Q: The target is the [ribosomal protein bS18]-alanine N-acetyltransferase from Alteromonadaceae: MATVAAAPLIFSPINADNYDAVFRLQCACHSHPWSRGTFASCLTPPYFAWQLKGDEQLLGFYVGLQVLKEATLMDIGLAPSARGQGLSYLLLEHFFAQCRAKAMEEIWLEVRVSNQGAIHLYQKTGFELIETRKNYYPCAEGREDALIMRRLLAD

The starting design is an 80-residue minibinder: LNLDSAAFKRFVRDIASRFDLSNPDREFWKNLRDTLWEEGREVFGLSEEDEFEFVHAAVGQMFRRYGLDFDDMALEVLRR

The predicted pose of the binder on its target:
């Protein structure tokens, strides 16, 4: 398992000039990934997207959407080598900081009901369950339910 | 893009009320995009470079407030 203990972790924006590696990671993270064009379209307002690197290695990314004072976490992902090291939390804290910098008051997300690890992480970081949407996500057996979760940003 | 929040929410609610949001297909998304842009540009005095940001913000509002499914097909069709 690769580690980044000796190298600094660096966040940088994803843009038209550097997104290819992140797009490939997004494709590897999902059974039904976005197209290249769709991913690229999420790099400009009202979207915002960041990548995390250690020692020049892509470790993870997220894509957010801003609607007035409300944000949506559209996607978040980690390279396989980066998993199990708390980096999801680091990605989320960075996303929260961006939302605060944009003066957003609440954050929304949706997550597959089967993704218990992510659900626990979201609950631990202040998200609460708002709604279950039936048959929201495609999967091998047809479709899977999603949980809609929200976090309020106090400060 | 700087919009009056109350006016924006009322605009989106009005448009949403005219569409069946339960089973969107590609034709639904094309019609929604065109309606949002054609009416929104006039109401809010927007220029062509604002279209992508405005339409996506409006659809995002529909997702959060009115249960509109906001998935890869939606994003693909809305790109133009």
């Amino acid at each position: 398992m690769a580690t980044v203990a000796a190298a600094p972790l660096i966040f940088s924006p994803i843009n038209a000039d550097n997104y290819d590696a992140v797009f490939r990671l997004q494709c590897a993270c999902h059974s039904h990934p976005w197209s290249r064009g769709t991913f690229a379209s999420c790099l400009t307002p009202p979207y915002f997207a960041w990548q995390l690197k250690g020692d020049e290695q892509l470790l993870g990314f997220y894509v957010g959407l801003q609607v007035l004072k409300e944000a949506t976490l559209m996607d978040i992902g980690l390279a396989p080598s980066a998993r199990g090291q708390g980096l999801s939390y680091l990605l989320l804290e960075h996303f929260f900081a961006q939302c605060r910098a944009k003066a957003m008051e609440e954050i929304w997300l949706e997550v597959r009901v089967s993704n218990q690890g992510a659900i626990h992480l979201y609950q631990k970081t202040g998200f609460e369950l708002i709604e279950t949407r039936k048959n929201y996500y495609p999967c091998a057996e047809g479709r899977e339910d999603a949980l809609i979760m929200r976090r309020l940003l106090a400060d | 893009l700087n919009l009056d929040s109350a006016a924006f929410k009322r605009f989106v609610r009005d448009i949403a009320s005219r569409f069946d949001l339960s089973n969107p297909d590609r034709e639904f998304w094309k019609n929604l995009r065109d309606t949002l842009w054609e009416e929104g540009r006039e109401v809010f005095g927007l220029s062509e470079e604002d279209e992508f940001e405005f339409v996506h913000a409006a659809v995002g509002q529909m997702f959060r407030r009115y249960g509109l499914d906001f998935d890869d097909m939606a994003l693909e069709v809305l790109r133009r």

Where do they meet?

A: The binder's third and fourth helices and the loop between them cover most of the site. The target offers ring-shaped side chains at Trp34, Pro45, Pro46 and Tyr47, strands mixing nonpolar Met74 and Trp108 with charged Glu70, Glu110 and Arg133, and a loop bearing Tyr136 and Arg143. The binder's first helix reaches target Leu68. All structures and effects on binding here come from computation, not experiment.

Q: The starting design is the current lead. Is binding tighter or looser after the binder mutation Asp72Phe?

A: Looser, by prediction. Asp72, in the fourth helix, rests against target Trp34. A phenyl ring might seem a natural partner for tryptophan, but the variant cannot be placed reliably on the target, so there are no new contacts to explain the loss.

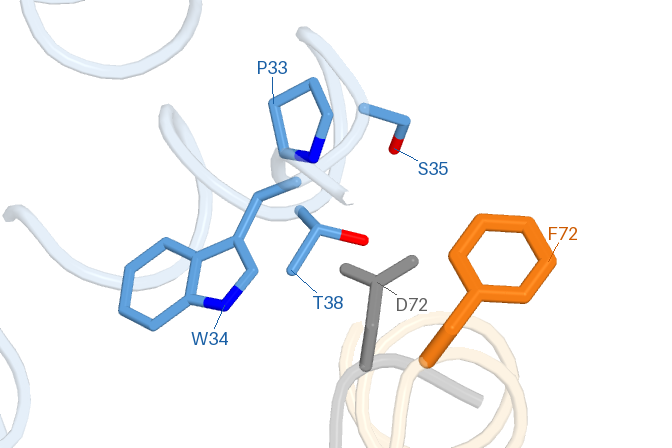
Asp72Phe overlaid on the earlier pose near target Pro33, Trp34 and Thr38, with the old side chain gray, the new one orange and target residues blue. Each close-up shows one of several predicted models, with close polar atoms joined by dashes; the text goes by what most predictions agree on, which may be fewer bonds.

Q: Does His56Phe disrupt the binder's association with the target?

A: Yes, association is predicted to suffer. His56, in the third helix, lies against target Pro46 and Tyr47 and hydrogen-bonds to the tyrosine. Phenylalanine keeps a ring but lacks the nitrogens for that bond. This may matter, though the variant's binding geometry is uncertain.

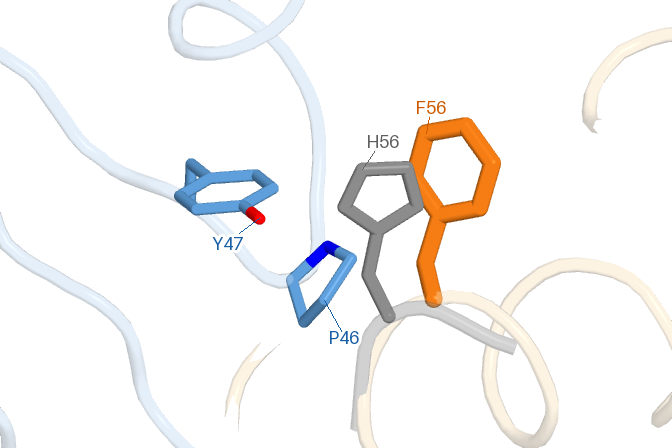
His56Phe beside target Pro46 and Tyr47.

Q: Does combining Glu53Tyr with Arg64Lys enhance binding?

A: No, it reduces predicted binding. Binder Glu53 touches target Pro45 and Pro46, while binder Arg64 contacts target Val67 and Trp108, forms a salt bridge with Glu70 and hydrogen-bonds to Thr72. No dependable arrangement emerges for the variant, and neither mutation can be blamed alone.

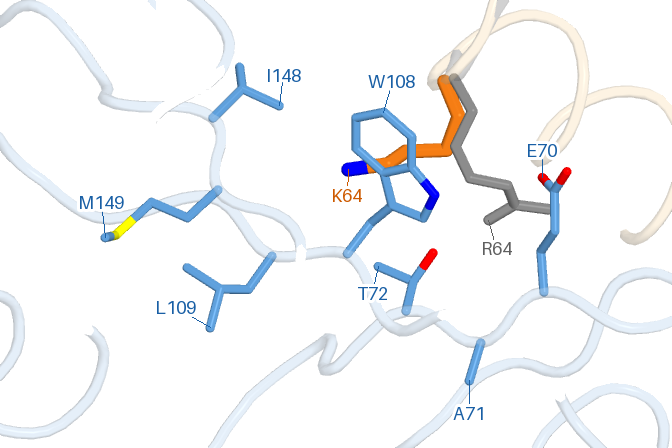
Arg64Lys overlaid on the earlier pose, near target Glu70, Thr72 and Trp108.

Q: Is the variant with Asp72Gln and Leu75Trp a stronger binder?

A: No, it's predicted to be weaker. Both original residues touch target Trp34, and binder Leu75 also meets target Thr38. Larger side chains could crowd this patch, but without a trustworthy model of the complex that remains a guess.

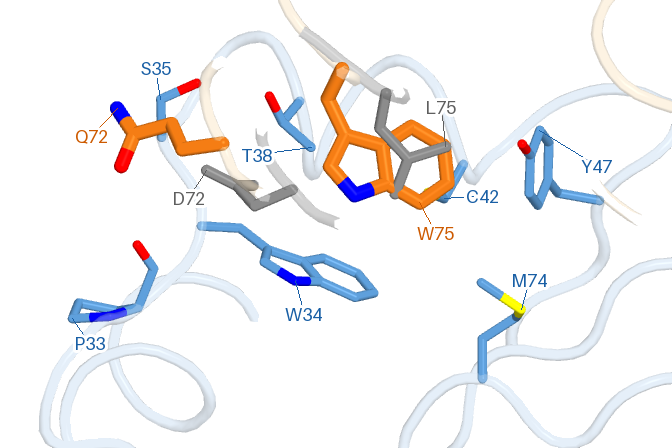
Leu75Trp and Asp72Gln near target Pro33, Trp34 and Thr38.

Q: Would Asp69Lys hurt how this binder sticks to the target?

A: No, it's predicted to help greatly, and this variant becomes the current lead. Either loop residue leans on target Tyr136. Lysine also sits near target Arg143, a like charge, so the local contacts don't explain the gain. The interface may settle differently overall: binder Lys9 now meets target Leu68, and binder Glu76 and Arg80 hydrogen-bond to target Thr38 and Thr44, respectively, although binder Arg64 loses its bond to target Thr72.

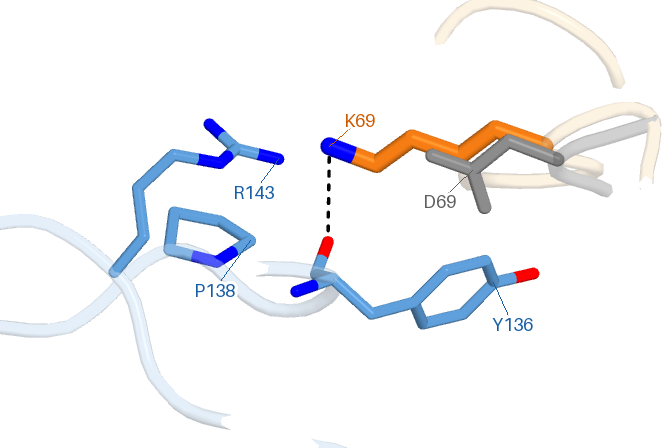
Asp69Lys with target Tyr136, Pro138 and Arg143.

Q: What's the likely effect of Arg64Glu with Asp72Pro?

A: Likely a large loss in binding. In the current lead, Arg64 pairs with target Glu70 and touches Trp108, while binder Asp72 only grazes the target around Trp34. The variant has no reliable placement. Charge reversal could repel Glu70, and proline could distort the fourth helix, but this trial cannot separate those effects.

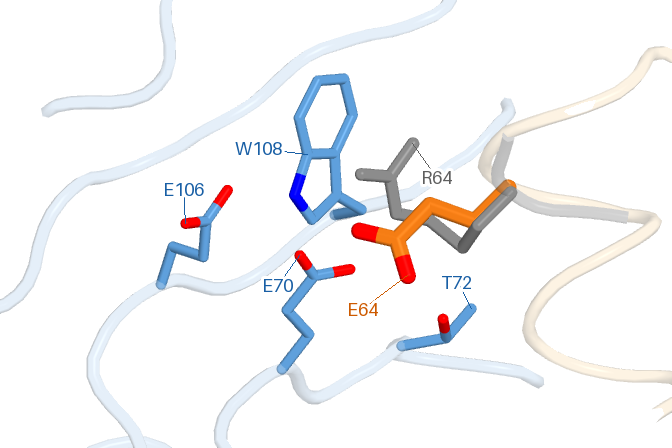
Arg64Glu superimposed on the earlier pose, near target Glu70, Glu106 and Trp108.

Q: Tighter or looser binding after Ser5Glu and Asp72Asn?

A: Tighter, in the prediction, and both mutations join the current lead. Binder position 5 touches target Leu68 before and after. Where aspartate made only glancing contact, Asn72 hydrogen-bonds to target Trp34 and the backbone of His32 and Pro33. An amide can donate hydrogen bonds as well as accept them, which plausibly suits this loop, though neither mutation is tested alone.

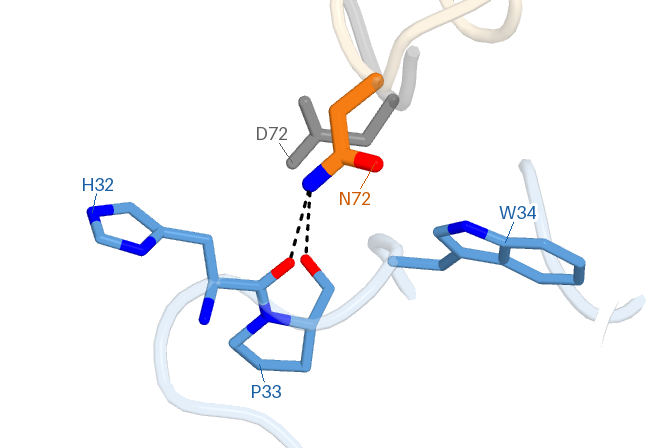
Asp72Asn beside target His32, Pro33 and Trp34.

Q: Does Phe70Val disrupt association?

A: Yes, modelled association weakens. Phe70 reaches from the binder's loop to target Met74, whereas valine loses that contact and merely brushes target Tyr136. Binder Arg64 gains contact with target Glu70, but that apparently cannot replace a large ring against methionine.

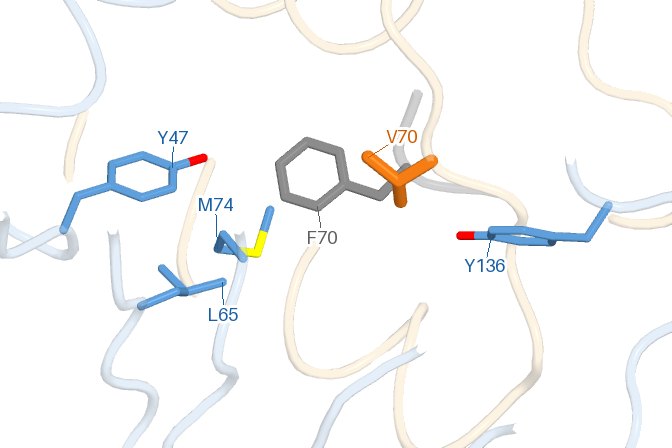
Phe70Val among target Tyr47, Leu65, Met74 and Tyr136.

Q: Does the Leu75Asn variant enhance binding?

A: No, predicted binding is essentially unaltered, so leucine stays. Its packing against target Trp34 and Thr38 gives way to asparagine's hydrogen bonds with Thr38 and Ser41. Among other shifts, binder Phe70 gains contact with target Trp34, while binder Asn72 loses its bonds to target His32 and Trp34. The gains and losses may cancel.

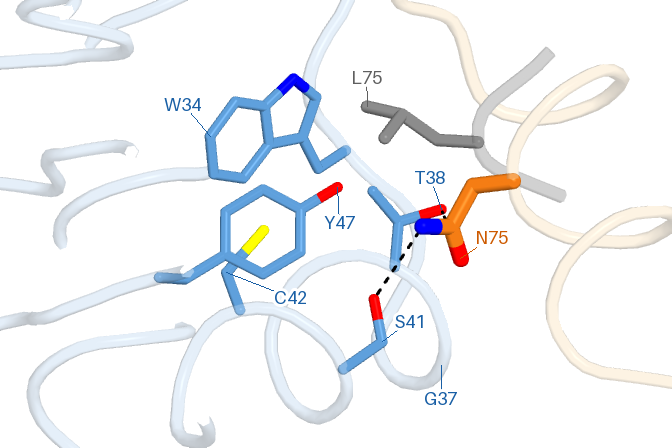
Leu75Asn near target Trp34, Thr38 and Ser41.

Q: Do Leu68Pro and Phe70Lys together make a stronger binder?

A: No, a far weaker one is predicted, with no convincing bound arrangement. The binder's Leu68 scarcely reaches target Arg133, while its Phe70 rests on target Met74. Proline might constrain the loop badly, and lysine would bring charge to a nonpolar contact. Either or both could be responsible.

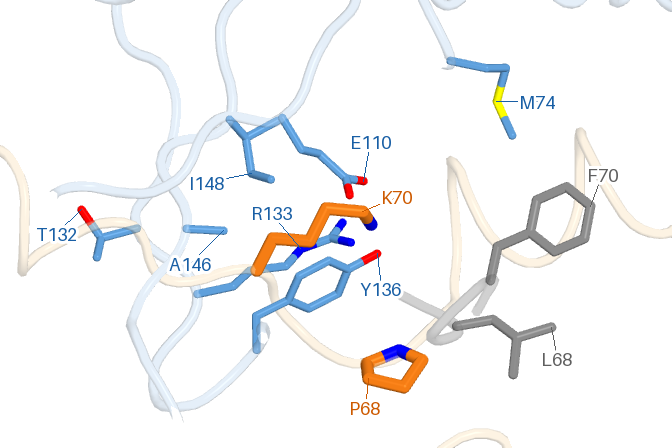
Phe70Lys and Leu68Pro overlaid on the earlier pose, near target Met74, Arg133 and Tyr136.

Q: Would Glu76Gly hurt how the binder sticks?

A: Yes, it's predicted to hurt. Glu76 hydrogen-bonds to target Ser35 and Thr38, whereas glycine hardly reaches Thr38. Binder Asn72 also loses its bonds to target His32 and Trp34. Besides removing a side chain, glycine may make the fourth helix too flexible.

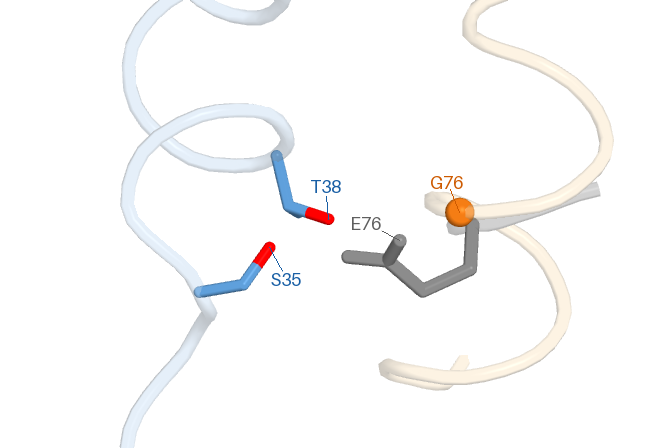
Glu76Gly opposite target Ser35 and Thr38.

Q: What's the likely effect of Glu5Met plus Asn72Thr?

A: Likely a steep drop in binding. Binder position 5 still meets target Leu68. Thr72 touches target Trp34 but lacks asparagine's hydrogen bonds to that loop. Contacts also shift elsewhere, with binder Gln61 bonding to target Glu70 and binder Lys9 leaving target Leu68. The missing amide is a reasonable suspect, but the paired mutations leave that unproven.

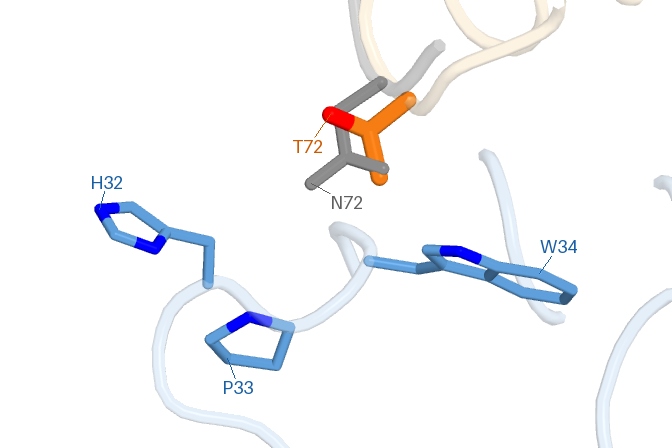
Asn72Thr beside target His32, Pro33 and Trp34.

Q: Tighter or looser after His56Gln?

A: Much looser, the prediction says. Glutamine keeps both the packing against target Pro46 and Tyr47 and the hydrogen bond to Tyr47, so those contacts don't explain it. However, binder Phe52 leaves target Tyr47, and binder Asn72 loses its bonds to target His32 and Trp34. Perhaps histidine's particular shape and polarity help seat the surrounding interface.

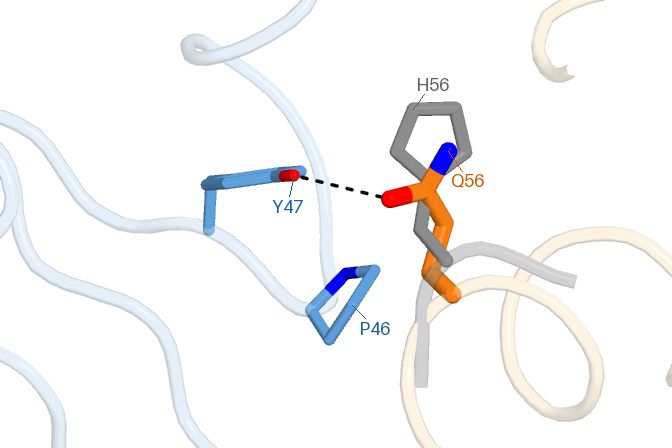
His56Gln with target Pro46 and Tyr47.

Q: Does Glu76His disrupt association?

A: No, computed association is about the same, and the current lead keeps glutamate. Histidine only skims target Ser35 and Thr38, where glutamate forms hydrogen bonds. Those bonds therefore seem dispensable, suggesting that glycine's cost has more to do with flexibility or having no side chain at all.

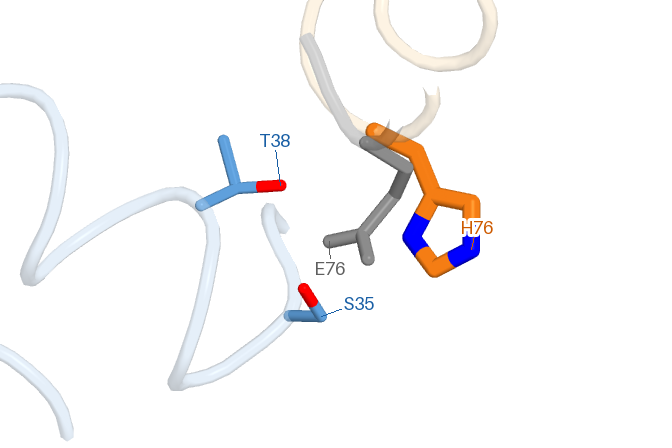
Glu76His near target Ser35 and Thr38.

Q: Does the variant with His56Glu and Lys69Leu enhance binding?

A: No, it sharply reduces predicted binding. It replaces both the histidine against target Pro46 and Tyr47 and the lysine against target Tyr136, and its own contacts cannot be assigned with confidence. The loss fits the sensitivity of binder position 56, but removing Lys69 may contribute too.

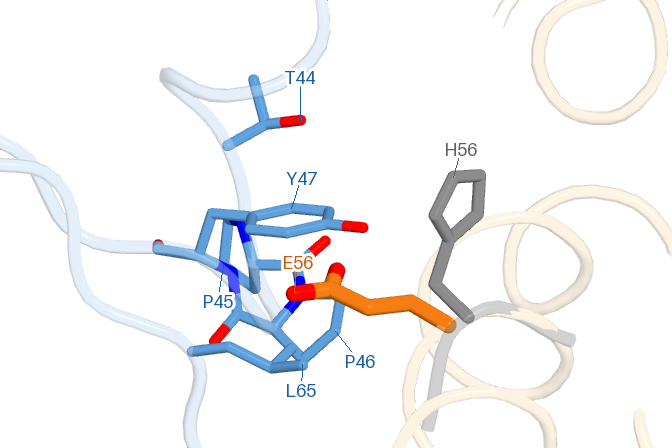
His56Glu superimposed on the earlier pose, near target Pro45, Pro46 and Tyr47.

Q: Is the His56Pro variant a stronger binder?

A: No, it's expected to be far weaker. Proline still touches target Pro46 and Tyr47 but loses the hydrogen bond, and binder Phe52 comes away from target Ser41, Pro46 and Tyr47. Proline lacks the backbone hydrogen that would bond to Phe52 one turn earlier, so it may distort this part of the third helix.

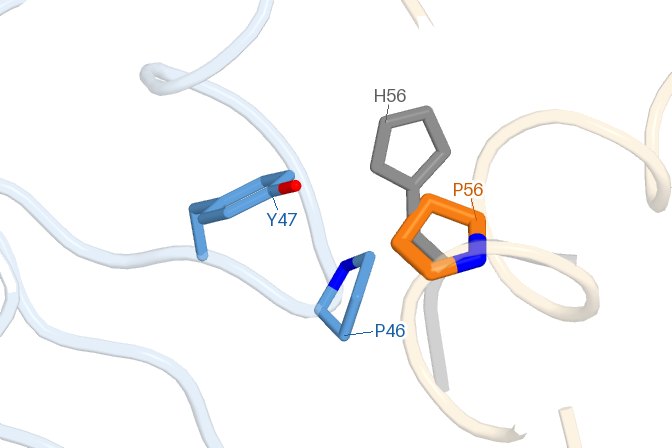
His56Pro against target Pro46 and Tyr47.

Q: Would Ala57Met hurt how the binder sticks?

A: No, the prediction is that it helps, and it enters the current lead. Alanine, in the third helix, only just reaches target Pro46 and Val67, while methionine settles against Pro46. Its longer, flexible, nonpolar side chain probably fills space that alanine leaves open.

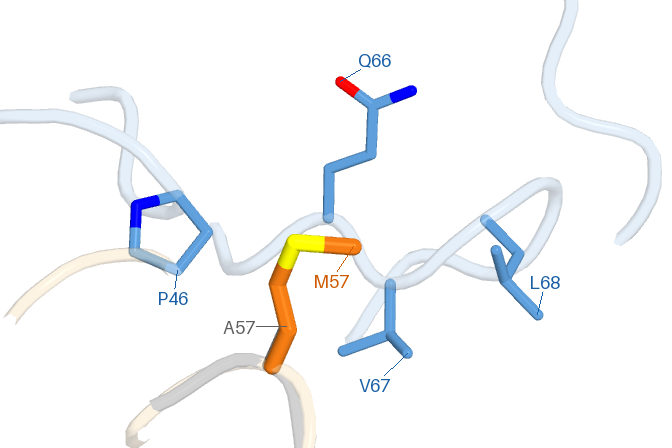
Ala57Met among target Pro46, Gln66, Val67 and Leu68.

Q: What's the likely effect of Arg64Trp?

A: Likely no real change in predicted binding, so arginine stays. In the current lead it touches target Trp108 and forms a salt bridge with Glu110, but lies near the target's positive Arg133. Tryptophan instead hydrogen-bonds to target Thr72 and nestles against Trp108, Leu109 and Ile148. Broader packing and less repulsion may offset the lost salt bridge.

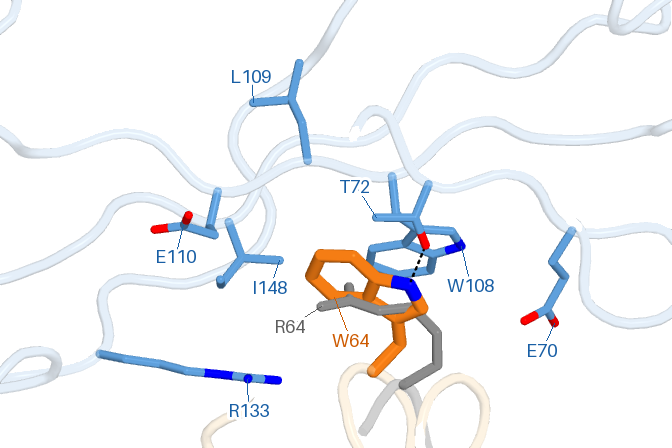
Arg64Trp with target Thr72, Trp108, Glu110, Arg133 and Ile148.

Q: Tighter or looser binding after Glu76Asp?

A: Neither, really, by prediction, and the current lead stands. The shorter aspartate keeps the hydrogen bond to target Ser35 and loses the one to Thr38. As with histidine, the exact bonding here appears to matter little.

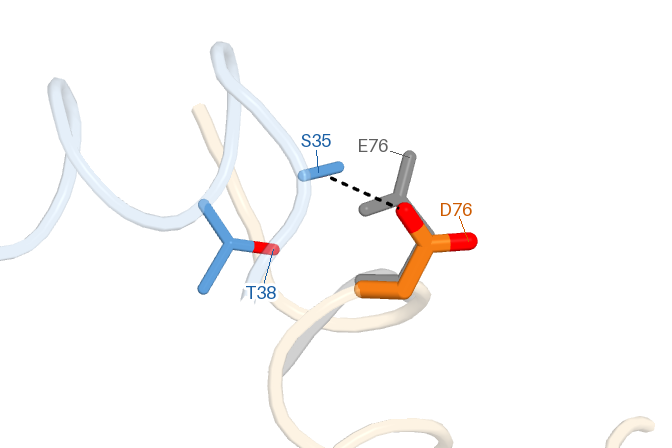
Glu76Asp beside target Ser35 and Thr38.

Q: Which design comes out best overall?

A: The one carrying Ser5Glu, Ala57Met, Asp69Lys and Asp72Asn. It is predicted to bind far better than the start, and its interface is modelled with confidence. Its sequence is: LNLDEAAFKRFVRDIASRFDLSNPDREFWKNLRDTLWEEGREVFGLSEEDEFEFVHMAVGQMFRRYGLKFDNMALEVLRR

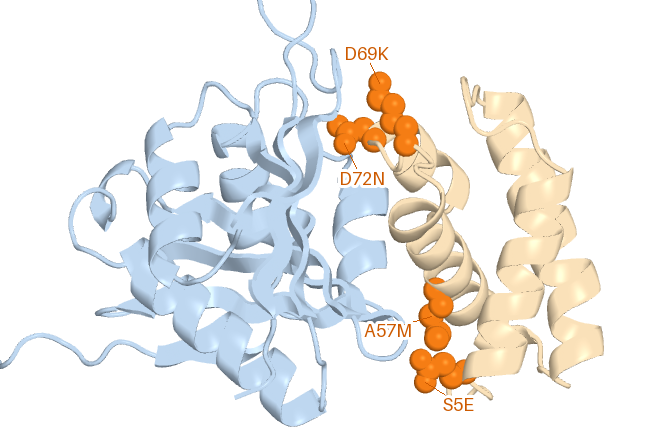
The whole final complex, with the target pale blue, the binder pale orange and side chains that differ from the start as orange spheres.

Q: So what does this target want from a binder?

A: The predictions favor close packing around target Pro46 and Tyr47, supplied by binder Phe52, the polar ring of His56 and a longer nonpolar side chain such as Met57. In the binder's loop, they favor lysine over aspartate at 69, for unclear reasons, and a large hydrophobic group at 70 facing target Met74. At binder position 72 they favor asparagine's small amide against the target's His32 to Trp34 loop, though that benefit is seen only alongside binder Glu5.

There is more freedom elsewhere in the binder: arginine or tryptophan at 64, leucine or asparagine at 75, and glutamate, aspartate or histidine at 76. The predictions argue against replacing His56, shrinking Phe70, or putting phenylalanine at 72 or glycine at 76. Proline at 68 or 72, glutamate at 64 and lysine at 70 also look risky, though that evidence comes only from paired mutations.